# Designing a minibinder against RsfS

The binder covers a surface of the ribosomal silencing factor RsfS, from Spirochaetota, that combines aromatic and aliphatic side chains with charged groups on neighboring loops and strands. It is a 68-residue minibinder that meets this surface with two helices.

Target sequence: MILTGGIVKTEIHEQARGCAKALSDGKGLEISIIDLTELGSWTDFFVVAGATSITHMRGLLRNLEEHAHLQGIAALRRPQLQEDDEWCLVDYGDFVVHIMSQGARQFYDLESLWHEGQIERLAE

Starting design: NNKPVSEEEALEILSAIMEAYQRKVKDPEELIKAMKAIAELRKMLKKGELDGKTEEEIIKLFKEKLKQ

Structure prediction before any mutation:
Amino acid sequence: MILTGGIVKTEIHEQARGCAKALSDGKGLEISIIDLTELGSWTDFFVVAGATSITHMRGLLRNLEEHAHLQGIAALRRPQLQEDDEWCLVDYGDFVVHIMSQGARQFYDLESLWHEGQIERLAE
Amino acid sequence: NNKPVSEEEALEILSAIMEAYQRKVKDPEELIKAMKAIAELRKMLKKGELDGKTEEEIIKLFKEKLKQ
């Protein structure tokens, strides 16, 4: 039996995947997971999901928070979403979730910024 | 304040700084600089290089990294 040194990374990766699935269940668009672990970046993973409207962003955030609560995953700060927000950032410490309007996603282009990381696209 | 922060408190401070920049700064180039500064400080935190620092000292360090 081979023991890997990535036991903690595997757990964090699965937590990020679980959050990505919760966003997919809410019809989040083009969901991606960016693996930043080899870059020594801000956090280990980014989860990025698109939203079509502020109402859709609120629904995605609610799904994410419900999933995280059931899994015992606490955000470092309480997420807040204001009427005109186009980018909701939820920092779980070991990974960060970005829920973004199409415009914000194009403008900031986080996948290209951290493109040296491996990108996993959530399958349909 | 003046007292050293725990590792958990430091992580929360860095998260709060990033969130404040994400909401206030609209220029992507400036936001990218903030993200890179935060990334460097989180690396230092994992290495224990922020041990003994106060909140004020962490904010000052972020501002110094932001200038680089």

All structures and outcomes here are computed predictions, untested by experiment. Each design is made from, and compared with, the current lead, which at first is the starting design.

## Design 1

What happens when the binder's first helix takes L11G and E19D?

Result: Predicted affinity falls, and the start remains the lead. Binder L11 rests on target L76, and binder E19 forms a salt bridge with target R77. Glycine and aspartate hardly reach these partners, and a new salt bridge from binder K46 to target D94 does not make up the difference.

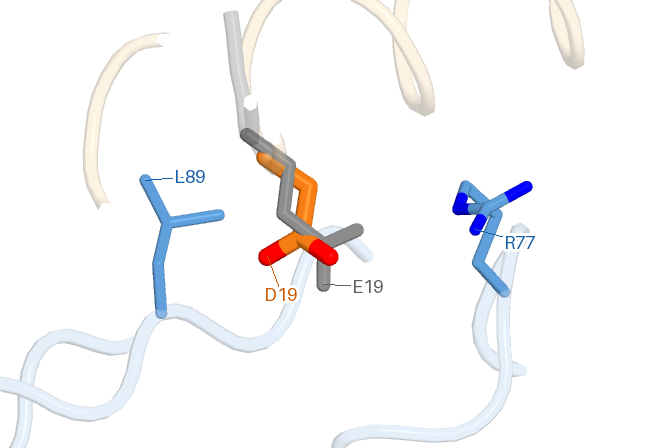
E19D near target R77 and L89, with the old side chain gray, the new one orange and target residues blue. The close-ups each come from a single predicted structure, whose polar contacts are dashed; the description keeps to bonds found in a majority of the models.

## Design 2

How do R42A and K43Y, in the second helix, fare?

Result: The calculation strongly disfavors them, finding no reliable binding arrangement. In the current lead, binder R42 lies against target W42, pairs with target D91 and hydrogen-bonds to the backbone of target G93. Binder K43 bonds to the target's G40 backbone. Losing arginine's reach and charge is a plausible cause, though the tyrosine may contribute.

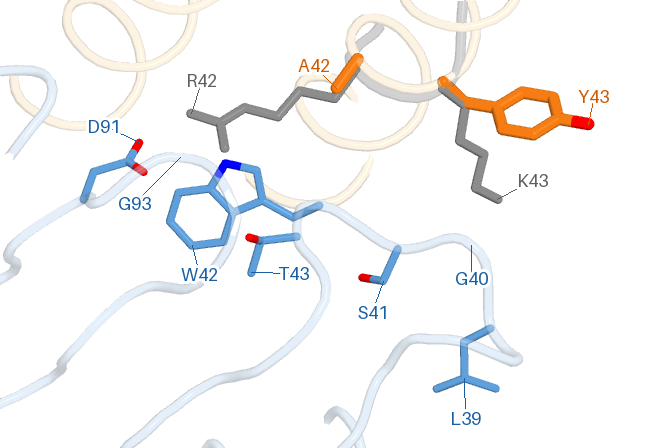
R42A and K43Y, overlaid on the earlier pose, near target G40, W42, D91 and G93.

## Design 3

What do S15D and K43H do?

Result: Predicted affinity falls sharply, with no dependable placement of the binder. Binder S15 sits against target L76 and R77 and hydrogen-bonds to target D91. Aspartate would put like charges together, while histidine may not reach target G40 as lysine does. Either could be responsible.

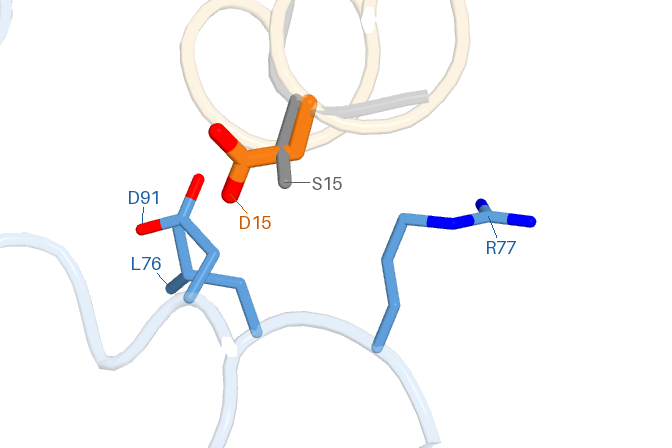
S15D, overlaid on the earlier pose, near target L76, R77 and D91.

## Design 4

Next come D27S, in the loop between the helices, and M35Q, in the second helix. How do they compare?

Result: The calculation favors this design, which becomes the current lead. Binder M35 rests on target L110, whereas glutamine meets target W42, F46 and W114 and hydrogen-bonds to W114. Its amide seems suited to aromatic surroundings that offer a polar partner. Binder S27 only grazes target F107 and Y108, where aspartate has no stable contact. Nearby packing broadens, although binder Q22 loses a bond to the target's W87 backbone. The two edits' shares cannot be separated.

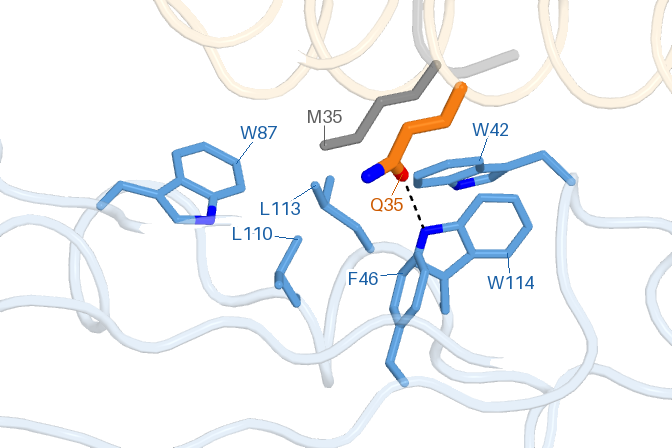
M35Q among target W42, F46, L110 and W114.

## Design 5

What follows from S27F, P28M and I32M around the start of the second helix?

Result: They are heavily disfavored by the calculation, and no trustworthy complex emerges. In the current lead, binder P28 fits against target F107, Y108 and L113, and binder I32 against target L113 and W114. The replacements are all hydrophobic, so that property alone appears insufficient here.

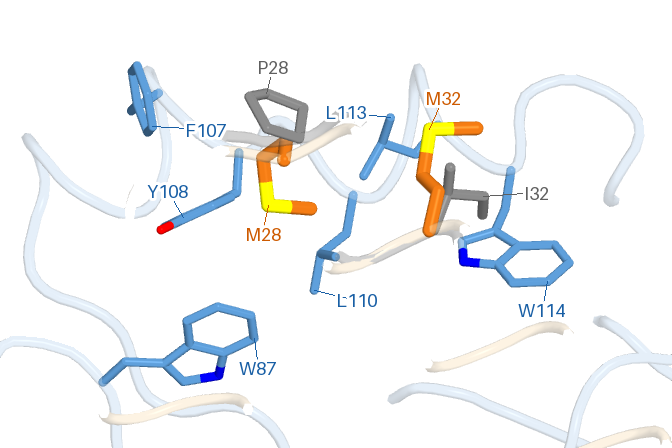
P28M and I32M, overlaid on the earlier pose, near target F107, Y108, L113 and W114.

## Design 6

What if S27I is paired with K43H?

Result: There is a large fall in predicted affinity. Neither new residue keeps a stable contact, so the binder loses its light touch on target F107 and Y108 from position 27 and its packing on target G40 from position 43. Binder V25 and Q35 also slip from target Y108 and F46, respectively. Histidine has now accompanied two large falls, but never as the only edit.

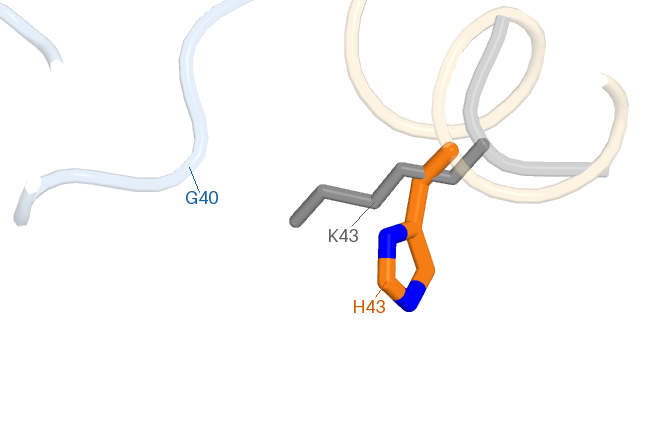
K43H beside target G40.

## Design 7

How does the second helix respond to P28V, I32T and Q35N?

Result: The calculation disfavors the combination. Binder V28 keeps proline's partners, but T32 scarcely reaches target L113 and leaves target W114. Binder N35 hydrogen-bonds to target W42 instead of W114 and loses target F46. The smaller side chains probably fill this aromatic patch less well.

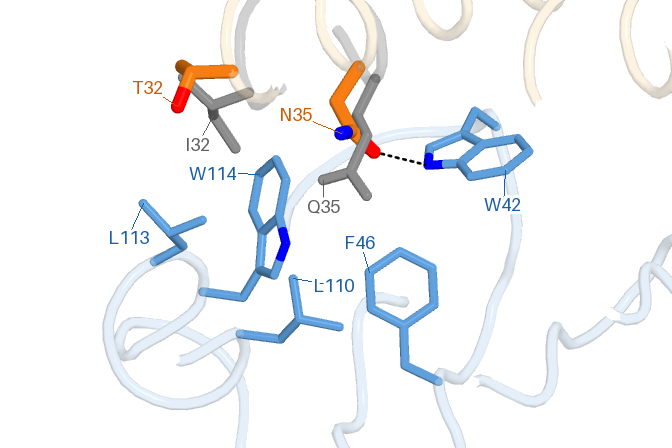
Q35N and I32T near target W42, F46, L113 and W114.

## Design 8

Where do M18S, in the first helix, and K26R, in the loop, take the design?

Result: Predicted affinity drops. Binder M18 covers target W42, while serine merely brushes target L89. Binder Q35 also loses its packing on that tryptophan. Position 26 stays marginal with either residue, so poorer coverage of target W42 is the likelier explanation.

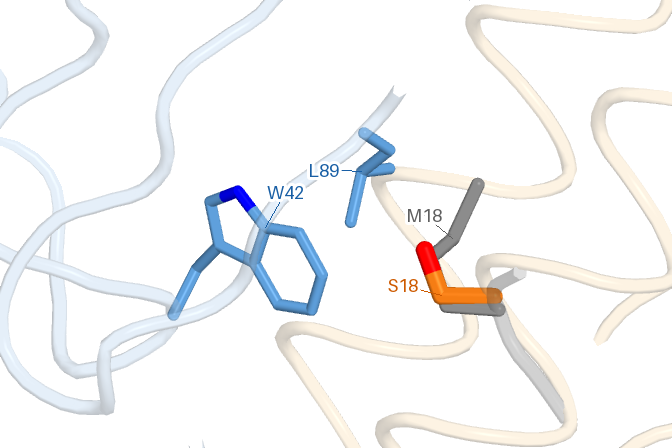
M18S near target W42 and L89.

## Design 9

What does Q22V alone do in the first helix?

Result: Predicted affinity rises, and this design takes over as the current lead. Binder Q22 packs against target W87, while valine meets both W87 and L89. Binder S15 also settles against target D91. The gain belongs to this single edit, probably because a compact nonpolar side chain suits these hydrophobic strand residues.

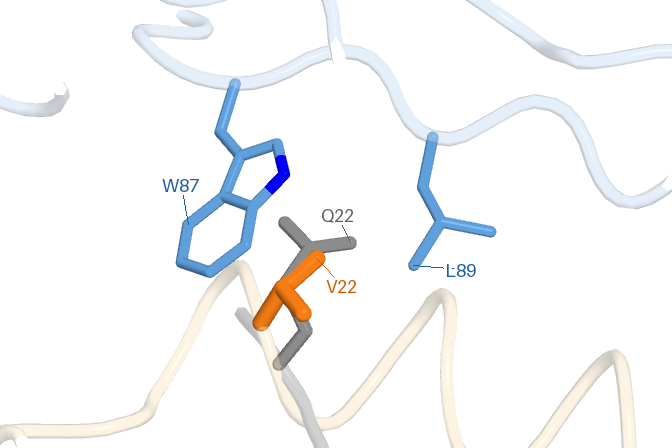
Q22V beside target W87 and L89.

## Design 10

How do V25L in the loop and P28R and I38M in the second helix fare together?

Result: They are favored by the calculation, and all three enter the current lead. Binder L25 keeps valine's packing and backbone bond with target Y108 and extends to target W87. Binder R28 retains proline's partners while adding hydrogen bonds to target S112 and the backbone of target Y108 and D109. Arginine can plausibly do both because its long stem ends in hydrogen-bond donors.

Binder M38 stays on target W42, which gains a hydrogen bond from binder Q35, though binder R42 loses its bonds to the target backbone. No single edit can claim the improvement.

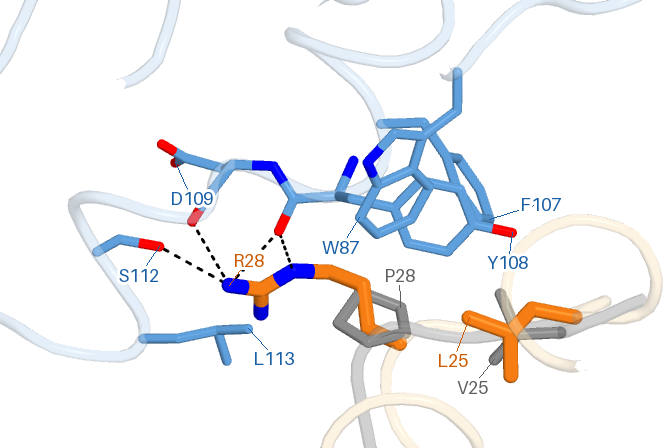
P28R and V25L near target W87, Y108, D109 and S112.

## Design 11

What comes of S15Y and R23G in the first helix, with L31M in the second?

Result: Predicted affinity falls steeply, and the binder's position becomes uncertain. Tyrosine may crowd the space binder S15 occupies beside target D91. Glycine cannot supply binder R23's salt bridge to target D85 or its bond to the target's Q80 backbone. Methionine may also alter binder L31's fit against target W87, Y108 and L113.

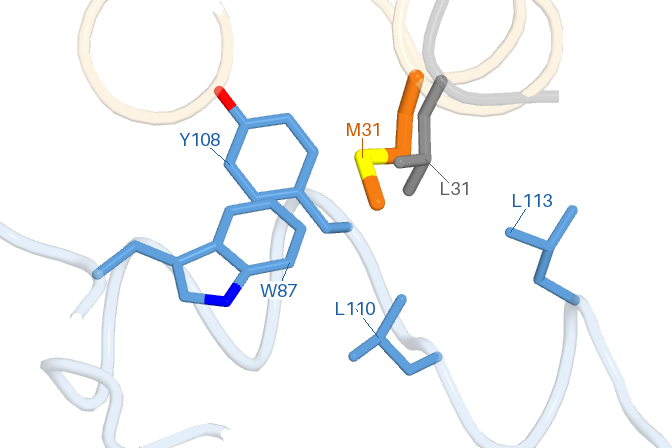
L31M near target W87, Y108 and L113.

## Design 12

What is the effect of T54S, in a later binder loop?

Result: Predicted affinity is essentially unchanged, and the current lead stays. Neither residue makes a lasting contact with the target, consistent with a mild edit away from the interface.

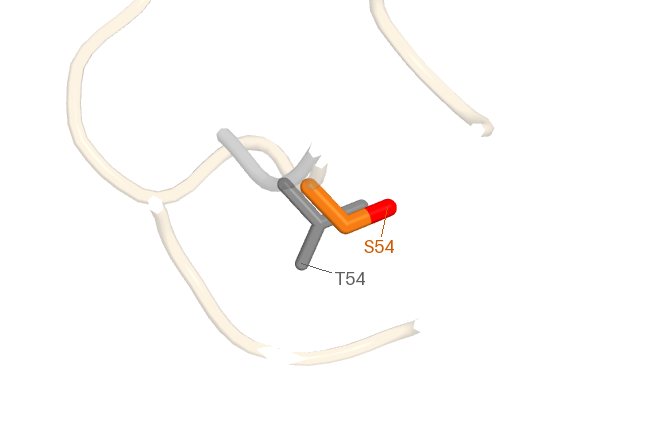
T54S, with no target residue close enough to draw.

## Design 13

What happens with E19R in the first helix, plus K26L and S27T in the loop?

Result: The calculation disfavors them by a wide margin. Binder R19 lies against target R77 and P79, replacing a salt bridge with a likely repulsion between positive charges. The loop positions remain peripheral, but binder R28 loses target F107 and binder L31 loses target L113, so the loop edits may matter too.

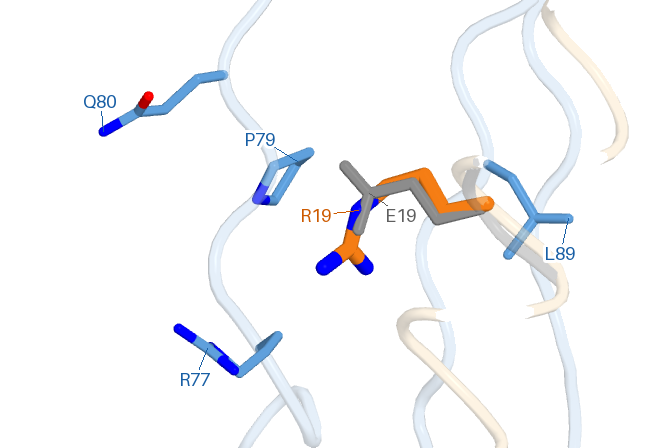
E19R near target R77 and P79.

## Design 14

How do I17L and E19Q, both in the first helix, compare?

Result: Predicted affinity holds about level, and neither edit is kept. Binder position 17 has no stable target contact either way. Binder Q19 trades the salt bridge for packing and hydrogen bonds to the backbone of target R77 and L89. A negative charge thus seems dispensable when a polar side chain of similar length finds other partners.

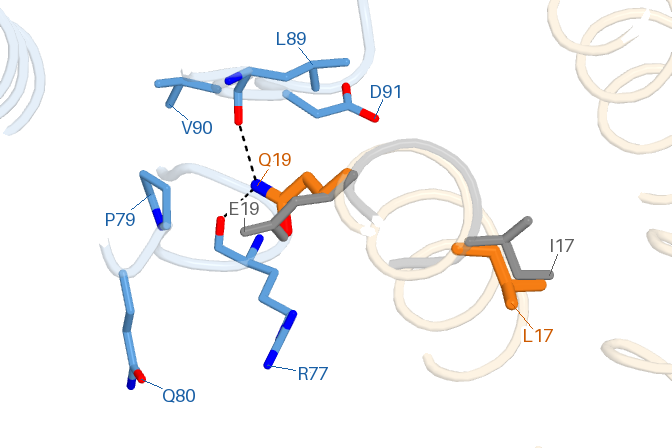
E19Q and I17L, with target R77 and L89 among the residues drawn.

## Design 15

What do E12R, S15G and A16S do to the first helix?

Result: Predicted affinity declines. Binder G15 gives up serine's snug fit and its hydrogen bond to target D91, and glycine may also loosen the helix. Binder S16 bonds to target R77, where alanine simply packs, but binder E19's salt bridge to that arginine disappears. Position 12 stays at the fringe.

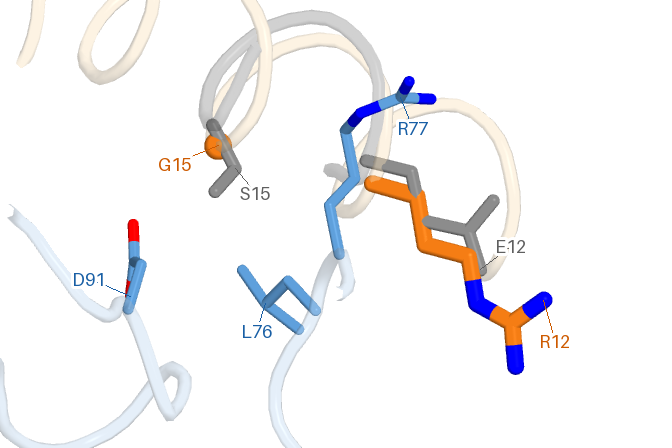
S15G and E12R near target L76, R77 and D91.

## Design 16

What is the outcome of M18V and V22I in the first helix, with M38I in the second?

Result: This design is strongly disfavored by the calculation. Binder positions 18 and 38 still meet target W42, and position 22 still meets target W87 and L89. Binder R28 loses target F107, while binder R42 regains its bond to the target's G93 backbone. These contacts do not explain so large a fall.

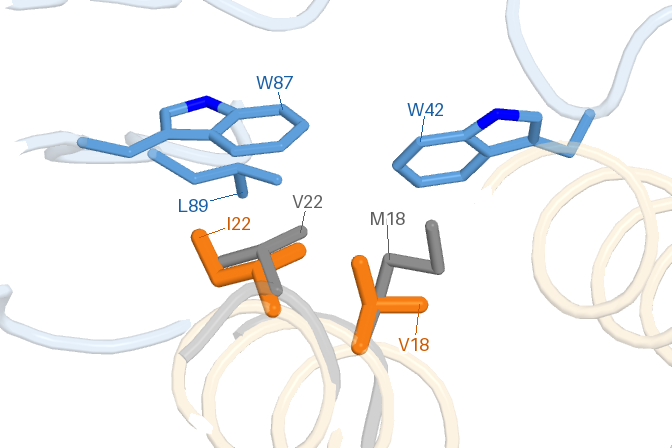
V22I and M18V near target W42, W87 and L89.

## What this target wants

Design 10 is the overall best, with a confidently modelled interface and much higher predicted affinity than the start. It carries Q22V, V25L, D27S, P28R, M35Q and I38M.

Final design: NNKPVSEEEALEILSAIMEAYVRKLKSREELIKAQKAMAELRKMLKKGELDGKTEEEIIKLFKEKLKQ

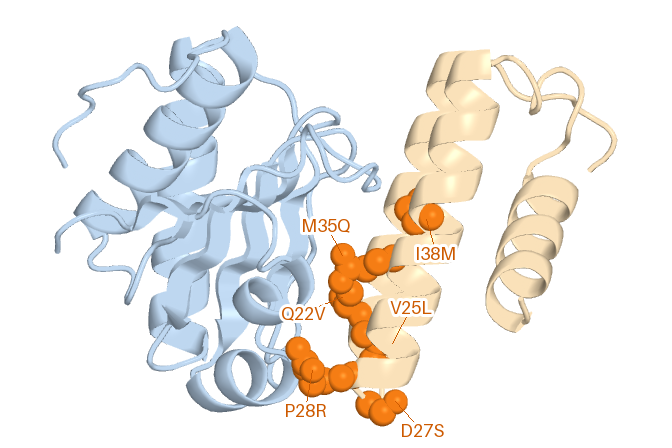
The final complex, with the target pale blue, the binder pale orange and side chains that differ from the start as orange spheres.

The predictions favor well-fitted cover for the target's aromatic residues. Binder M18, M38 and A39 surround target W42, while binder V22, L25, L31 and I32 spread over target W87, L89, Y108 and L113. Valine at 22 is the only gain traced to one edit. Side chains that both pack and hydrogen-bond appear to suit position 28, with arginine near target Y108 and S112, and position 35, with glutamine between target W42 and W114.

Along the polar edge, the favored design has a small hydroxyl-bearing S15 and a long, positive R42 at target D91, plus R23 at target D85. Binder L11 covers target L76, and either glutamate or glutamine at 19 serves beside target R77.

The predictions argue against like charges facing target D91 or R77, bulk or glycine at binder position 15, and shorter side chains at 11, 18, 19, 32, 35 or 42. Designs that replace S27 or K43 also fare poorly. These warnings all come from combined edits, so each is tentative for any one position.